The starting design was a 65-residue minibinder directed at the HoxW protein from Chloroflexota. All structures, and every gain, loss or tie described here, were computed rather than measured.

Target sequence: MGPTVLVIGIGNTLRRDDGAGWLFAAALAERLQQAGATVHLLLQQQLTPELAIDAVEMAPDQIIFVDASLDVEETALTEVTPSIEAPVLDHRLDAAALLTLMRRLYAVQARSWLVQTPARDLGHGEGLSEKAQEGLRSVPAIAALLIGEG

Starting binder sequence: PMTAAELRREIARLEREGQAIFERFIRALGAEGGPDEARLIELMHEYRAVRKEAQRLQRELARLS

This is the structural model for those sequences.
Amino acid sequence: MGPTVLVIGIGNTLRRDDGAGWLFAAALAERLQQAGATVHLLLQQQLTPELAIDAVEMAPDQIIFVDASLDVEETALTEVTPSIEAPVLDHRLDAAALLTLMRRLYAVQARSWLVQTPARDLGHGEGLSEKAQEGLRSVPAIAALLIGEG
Amino acid sequence: PMTAAELRREIARLEREGQAIFERFIRALGAEGGPDEARLIELMHEYRAVRKEAQRLQRELARLS
Repeated sequence: MGPTVLVIGIGNTLRRDDGAGWLFAAALAERLQQAGATVHLLLQQQLTPELAIDAVEMAPDQIIFVDASLDVEETALTEVTPSIEAPVLDHRLDAAALLTLMRRLYAVQARSWLVQTPARDLGHGEGLSEKAQEGLRSVPAIAALLIGEG
Repeated sequence: PMTAAELRREIARLEREGQAIFERFIRALGAEGGPDEARLIELMHEYRAVRKEAQRLQRELARLS
């Protein structure tokens, strides 16, 4: 039986490159499934605390958060560690806080990763800039890294 | 059966309720001395219920368009 992986895409396909989080997540999920994982895909505009309930029901071995970022030049993969270091001033929950809820409240032991893919244009409308499209070409490489972390 | 106007009004009410629950959750999460885990779980279930009902009504509204 292969691993169970939860992929959570964060974004908004009506805000140009902010849709890259959803598109990357969907493509990544497909590749991981082809590699033998049982994959659950959630597409969200933002992280909210009740996702911990949905996530624990899936019993994942790994959780992968995918987000488009204005702050990266190339797609980056980093490990998420549990942390609730400060109140969320703009009423948003980050991946580290959500992972903390999952571990502390539901004893989820999954390792978690954050994929940040490049964004440049967050204007209204659909479609991705060339930079965001270039970021999506990293899906196979990111999938390979995640399979190796196994 | 609800009209589209009734659906929009109820969805808006649920969205306001959900926002209020989320704000209580964020305050509980950041409480000095550490969060009350039972309270966090209760708020998470309340939020989930409100979100699920709003999503159900949104699907019904979409069907009328």

The binder lay against the target with two helices. From the first, F22 and F25 rested on the target's P49, with F25 also reaching L101. From the second, E37, L40 and I41 gathered around the target's L105, while M44 sat among its P49, I53, L105 and Y106, and H45 touched its I53. Farther along, the binder's Y47, R48 and R51 met a more polar surface made of the target's T48, E50, D54 and E57.

## Candidate 1: I41F

The predicted verdict on I41F was much weaker binding. The binder's I41, in the second helix, had packed against the target's L105. With phenylalanine there, no reliable placement of the binder emerged. The ring is hydrophobic too, but it was probably too bulky for this spot.

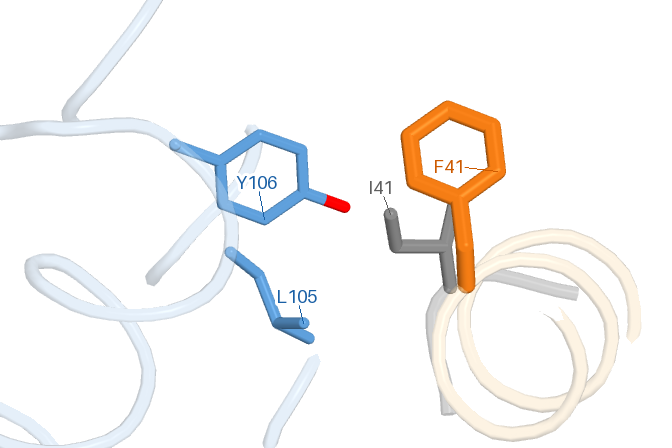
The binder's I41F near target L105 and Y106, with the old side chain gray, the new one orange and target residues blue, as in all the close-ups. These views use one predicted model apiece and draw its polar contacts as dashes; the text counts only contacts that most of the models share.

## Candidate 2: R51E

With R51E, the binder was predicted to bind the target less well. Its R51, in the second helix, had hydrogen-bonded to the target's T48 and both leaned on and formed a salt bridge with E50. The mutant's position was uncertain, but replacing that ion pair with neighboring negative charges was a likely source of repulsion.

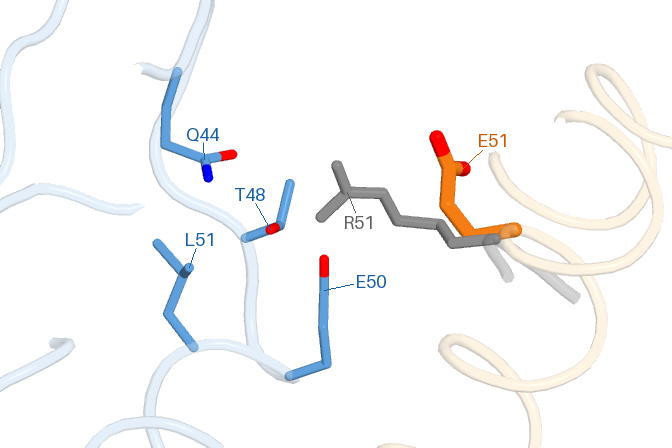
The binder's R51E with target Q44, T48, E50 and L51.

## Candidate 3: F25L

The change was F25L, and the modelled hold on the target became far looser. In the binder's first helix, F25 had touched the target's P49 and L101. Leucine kept the hydrophobic character in a smaller, branched shape, yet gave no dependable pose. The contacts did not reveal why.

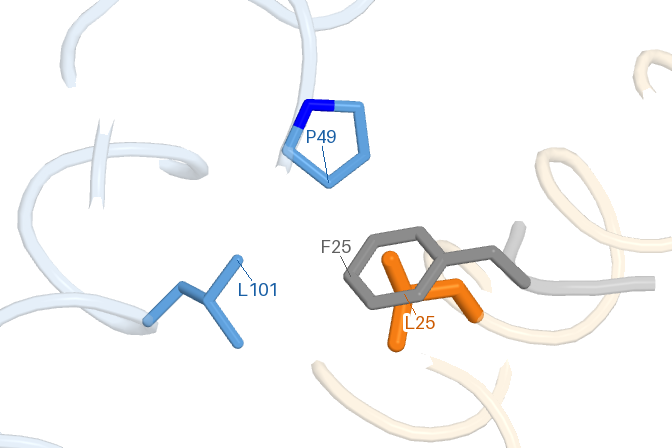
The binder's F25L beside target P49 and L101.

## Candidate 4: R48E

For R48E, predicted binding worsened sharply. The binder's R48 had lain against the target's E50 and I53 and formed salt bridges with D54 and E57. Arginine suits such a site because its long stem can pack while its tip pairs with acids. Glutamate left the pose unresolved, probably because it lost those pairings and added negative charge to an acidic patch.

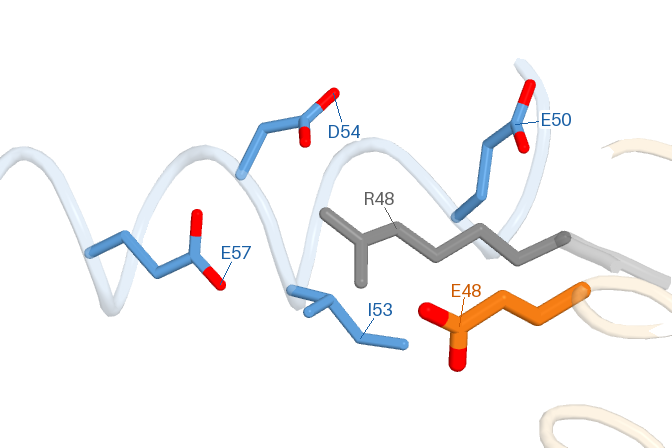
The binder's R48E among target E50, I53, D54 and E57.

## Candidate 5: E23R and R48N

When E23R and R48N were made together, the binder was expected to bind far worse, and it could not be placed with confidence. Its E23, in the first helix, had only grazed the target's H91, whereas R48 had held the salt bridges to D54 and E57. Short, neutral asparagine cannot form those. Their loss would fit both mutations at position 48, although a contribution from E23R could not be excluded.

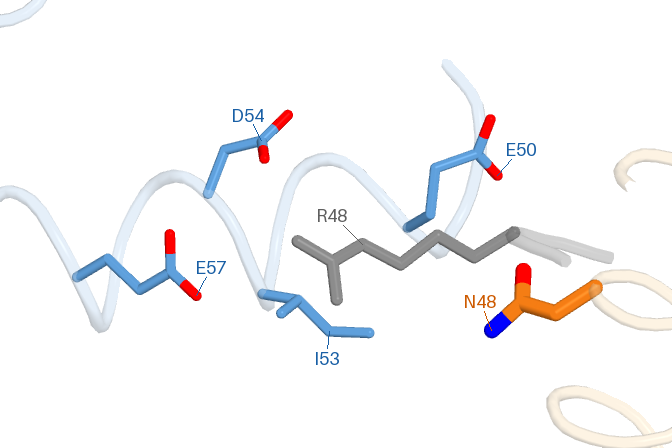
The binder's R48N with target E50, I53, D54 and E57.

## Candidate 6: F25S

The mutation was F25S, and the predicted grip tightened. Where the binder's F25 had packed on the target's P49 and L101, serine merely brushed P49. However, the binder's L40 now reached both of those residues, and its M44 gained contact with the target's E50.

A small side chain may have let the second helix settle closer, something leucine perhaps remained too large to allow. Giving up one residue's contacts can benefit the interface as a whole. This became the best design so far, and S25 was carried forward.

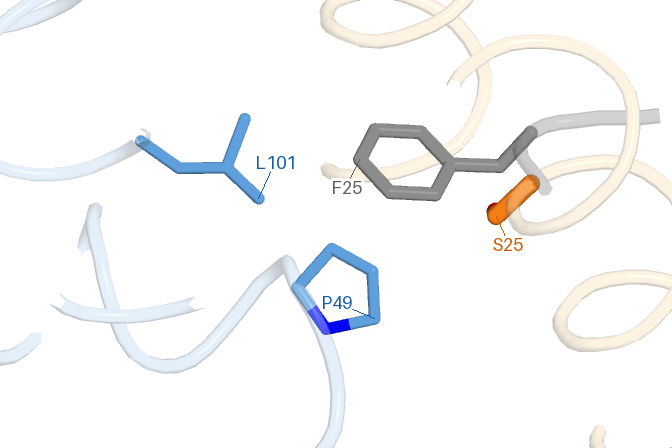
The binder's F25S next to target P49 and L101.

## Candidate 7: F22V

The computed verdict on F22V was a steep fall in binding. In the best design so far, F22 in the binder's first helix rested on the target's T48 and P49. Valine yielded no trustworthy pose. It was presumably too short to cover the surface that the broad ring had covered.

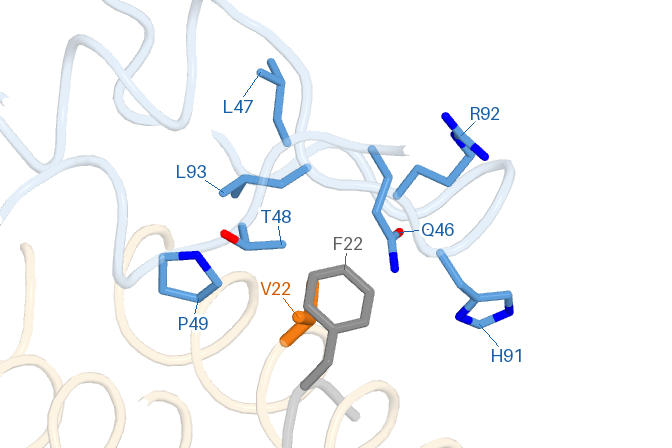
The binder's F22V facing target residues Q46 to P49 and H91 to L93.

## Candidate 8: M44F

Given M44F, the binder was predicted to bind much more weakly. Its M44 occupied the middle of the interface, touching the target's P49, E50, I53, L105 and Y106. No convincing arrangement was found with phenylalanine. Methionine can bend to fit among close neighbors, and a rigid ring probably could not do the same.

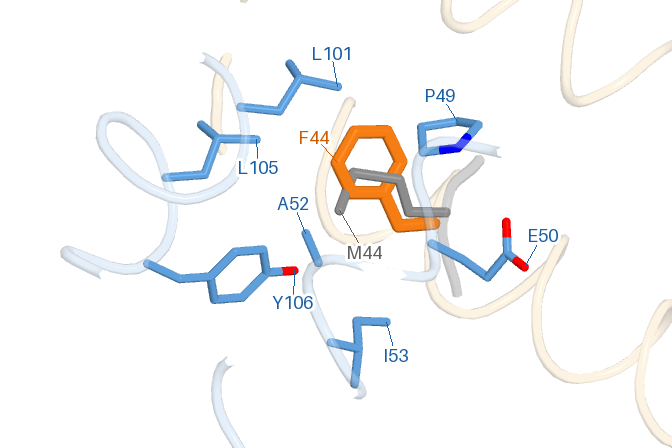
The binder's M44F amid target P49, E50, A52, I53, L101, L105 and Y106.

## Candidate 9: A54I

The change was A54I, and the modelled hold grew tighter. Neither alanine nor isoleucine at this position in the binder's second helix made lasting contact with the target, so the contacts did not explain the gain. Better packing within the binder was one possibility. I54 joined S25 in the best design so far.

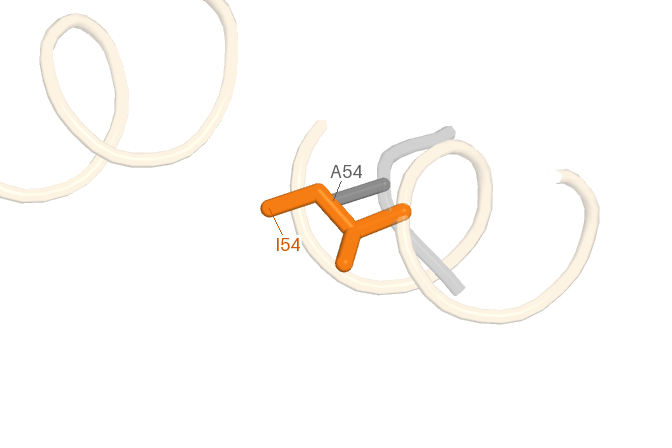
The binder's A54I, with no target residue near enough to be drawn.

## Candidate 10: Y47L and A49P

With Y47L and A49P together, predicted binding improved. Both lay in the binder's second helix. Leucine packed on the target's T48 and E50 as tyrosine had, while the binder's position 49 had no persistent target contact before or after. Elsewhere, hydrogen bonds appeared from the binder's Q19 to the target's Q46 and from the binder's Q55 to the target's Q44.

A smaller side chain at 47, or a proline-induced bend, might have adjusted the fit, but neither mutation was tested alone. Both were kept in the best design so far, alongside S25 and I54.

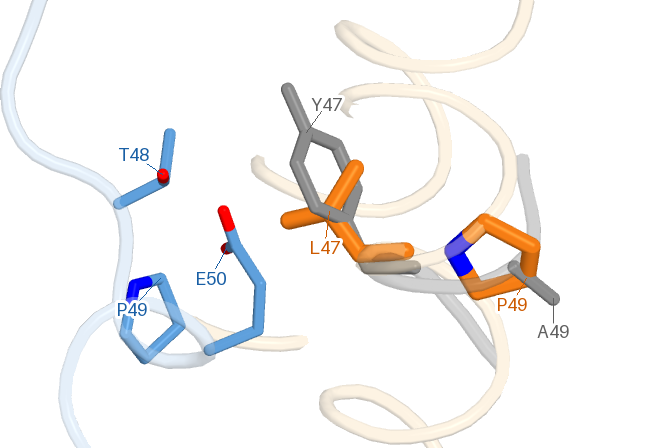
The binder's Y47L and A49P with target T48, P49 and E50.

## Candidate 11: F22Y and S25V

Once F22Y and S25V were introduced, the binder was expected to bind considerably worse. Its F22 had packed on the target's Q46, T48, P49 and L93. Tyrosine retained the packing on P49 and hydrogen-bonded to the backbone of the target's H91 and L93. The binder's V25 pressed on the target's P49, which serine had only skimmed, and its L47 reached that proline too.

Meanwhile, the binder's Q19 lost its hydrogen bond to the target's Q46, L29 left the target's V88, and L40 left the target's P49. The new contacts seemed to displace more useful ones, though the blame could not be divided between the mutations.

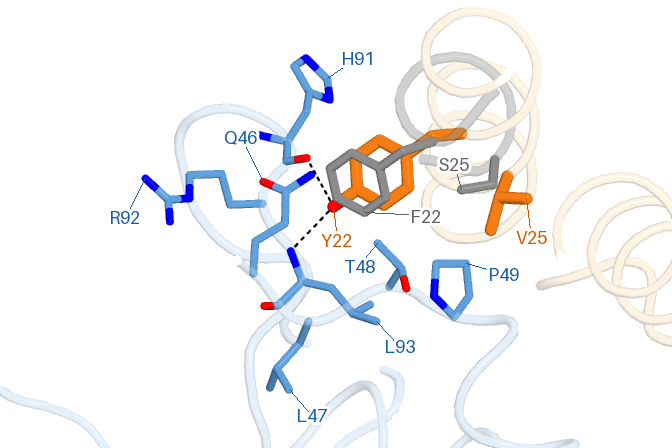
The binder's F22Y and S25V near target residues Q46 to P49 and H91 to L93.

## Candidate 12: M44E

The mutation was M44E, and the predicted hold loosened greatly, with no secure pose. Glutamate put a charge where the binder's methionine had nestled among the target's P49, I53, L105 and Y106, next to the acidic E50. Burying it would probably be costly. Together with M44F, this suggested a site that needed both flexibility and hydrophobicity.

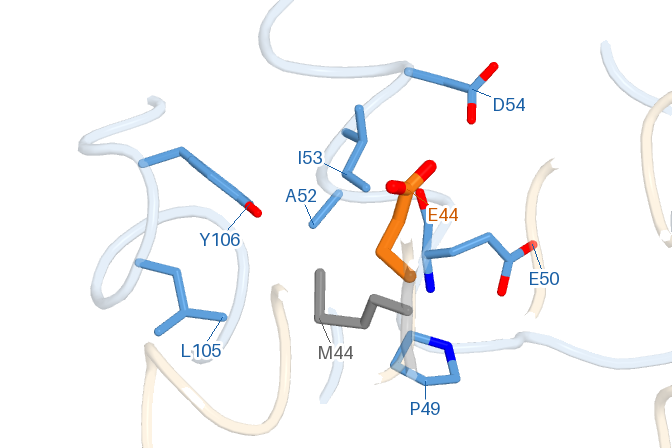
The binder's M44E, laid onto the earlier design's pose, with target P49, E50, A52, I53, D54, L105 and Y106.

## Candidate 13: I26F

For I26F, the computed verdict was markedly poorer binding. I26 in the binder's first helix had packed on V88 in a target loop. Phenylalanine made only glancing contact with the target's L89, and the binder shifted. Its F22 gained the target's D90 and H91 but lost T48, and its L40 reached L89. The binder's Q19 and L29 also lost the target's Q46 and V88, respectively. The larger ring apparently forced a less favorable seating.

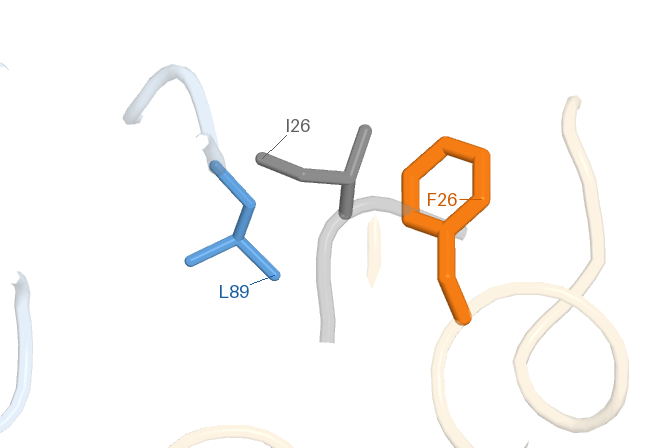
The binder's I26F near target L89, with the old binder laid onto the new pose.

## Candidate 14: L40A

Carrying L40A, the binder was predicted to bind far less well. Its L40, in the second helix, had spanned the target's P49 and L101, while alanine made no stable contact. The binder's I26 picked up the target's L89, but its L29, I41 and L47 came away from the target's V88, L105 and T48, respectively. Leucine's hydrophobic bulk therefore seemed to steady the surrounding interface as well.

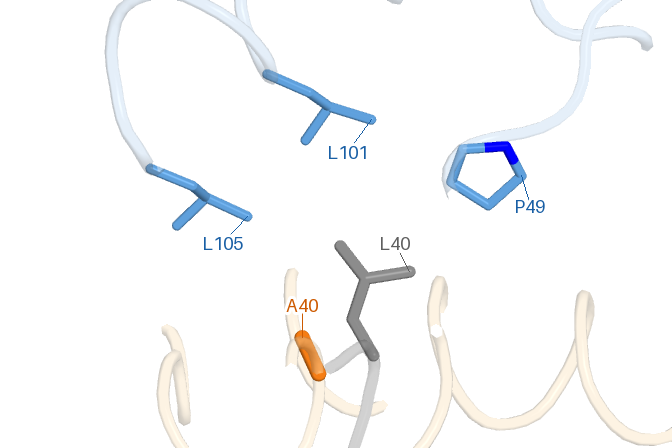
The binder's L40A with target P49, L101 and L105.

## Candidate 15: I41V

The change was I41V, and the modelled hold was about the same. Valine packed on the target's L105 just as the binder's isoleucine had. Taken with I41F, this suggested that a compact, branched side chain sufficed and that there was little room for a ring. The best design so far retained I41.

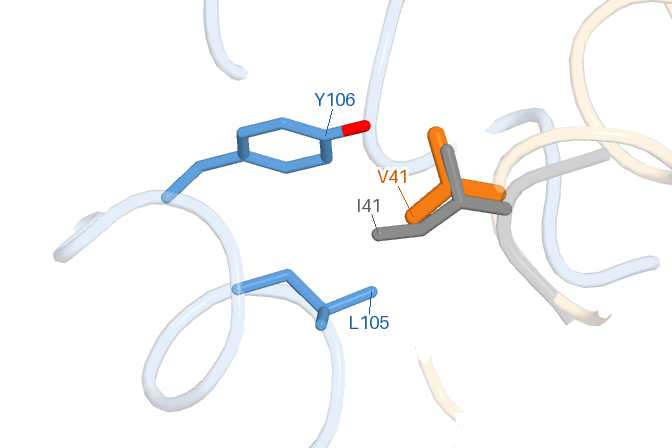
The binder's I41V beside target L105 and Y106.

## Candidate 16: E15N

With E15N, predicted binding held roughly steady. E15 in the binder's first helix had made only marginal contact with the target's Q45, and asparagine made none that lasted. This peripheral contact probably contributed little, and the mutation was not carried forward.

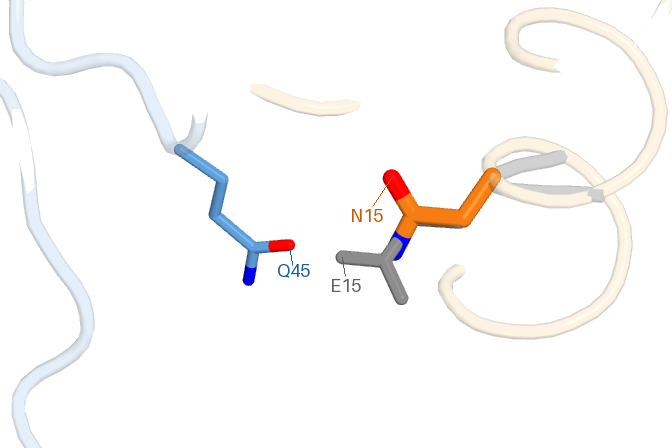
The binder's E15N near target Q45.

## Candidate 17: Q58N

When Q58N was made, the binder was expected to bind about equally well. Its Q58, late in the second helix, had just brushed the target's Q45, and the shorter asparagine had no consistent partner. There was apparently little to lose at this edge, and Q58 stayed.

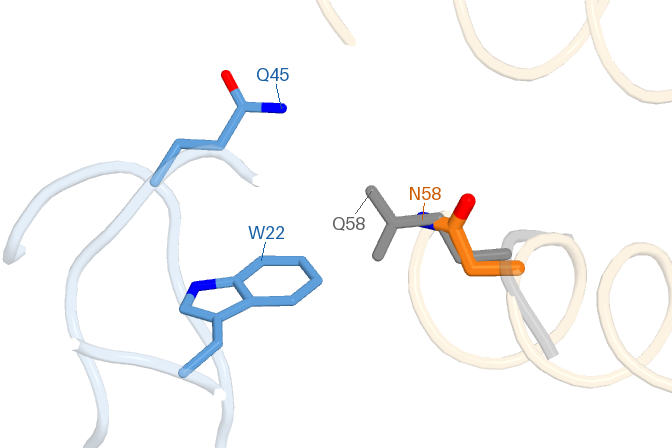
The binder's Q58N with target W22 and Q45.

## Candidate 18: L29P

The mutation was L29P, and the predicted grip slackened severely. In the binder's first helix, L29 had packed against the target's V88 and L101. The proline variant could not be reliably positioned. Proline lacks both leucine's reach and the backbone NH used in helical hydrogen bonding, so it may have removed packing and distorted the helix at once.

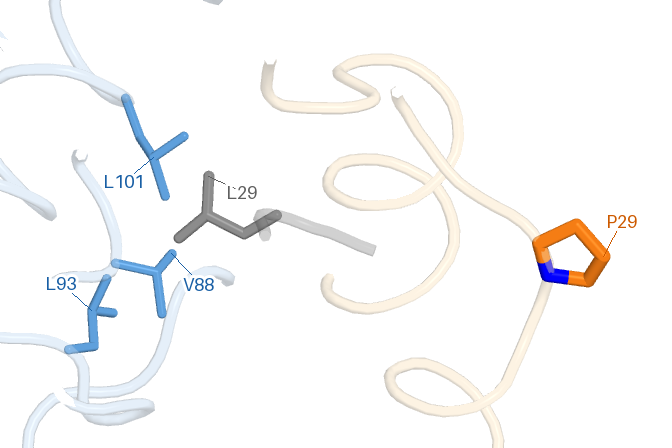
The binder's L29P, laid onto the earlier design's pose, with target V88, L93 and L101.

## Candidate 19: L40K

The computed verdict on L40K was much weaker binding, with the pose left in doubt. Lysine brought a charge to where the binder's leucine had rested on the target's nonpolar P49 and L101. Since alanine had also fared poorly, the position appeared to require both adequate size and a hydrophobic tip.

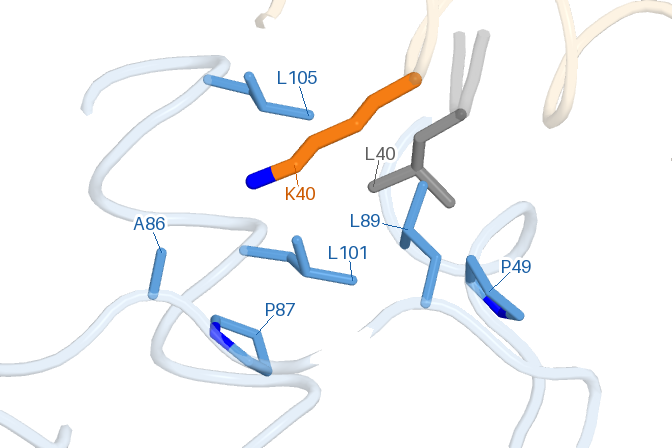
The binder's L40K among target P49, A86, P87, L89, L101 and L105.

## The resulting design

The best design overall was candidate 10, carrying F25S, Y47L, A49P and A54I. It was predicted to bind far better than the starting design, and its interface was modelled with confidence.

Final binder sequence: PMTAAELRREIARLEREGQAIFERSIRALGAEGGPDEARLIELMHELRPVRKEIQRLQRELARLS

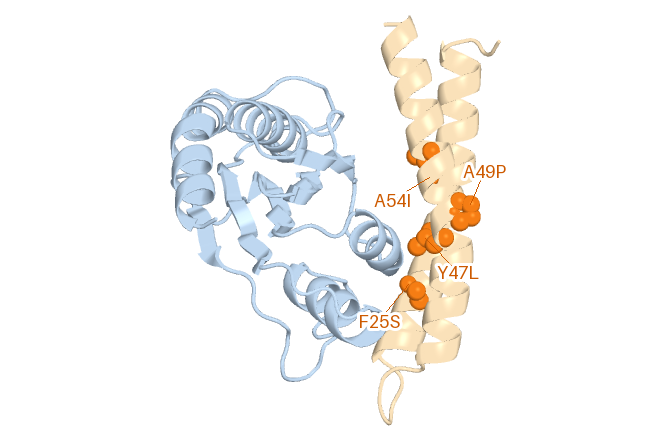
The whole final complex, with the target pale blue, the binder pale orange and the side chains that differ from the start shown as orange spheres.

For this target, the predictions favored a closely fitted hydrophobic core over its P49, I53, V88, L93, L101, L105 and Y106. On the binder, that meant phenylalanine at 22, isoleucine at 26, leucine at 29 and 40, isoleucine or valine at 41, and flexible methionine at 44. Small serine was preferred at 25, apparently leaving room for L40.

Beside that core, the predictions favored the binder's arginines at 48 and 51, facing the target's acidic E50, D54 and E57. In the final model, the binder's K52 also paired with the target's D54, its E37 paired with R104, and its Q19 and Q55 hydrogen-bonded to Q46 and Q44. The binder's L47 and P49 were supported only as a pair and I54 helped for unexplained reasons, while positions 15 and 58 tolerated asparagine.

The changes to avoid in the binder, by these predictions, were phenylalanine at 26, 41 or 44, leucine at 25, small side chains at 22 or 40, proline at 29, charge at 40 or 44, and acids opposite the target's acidic patch.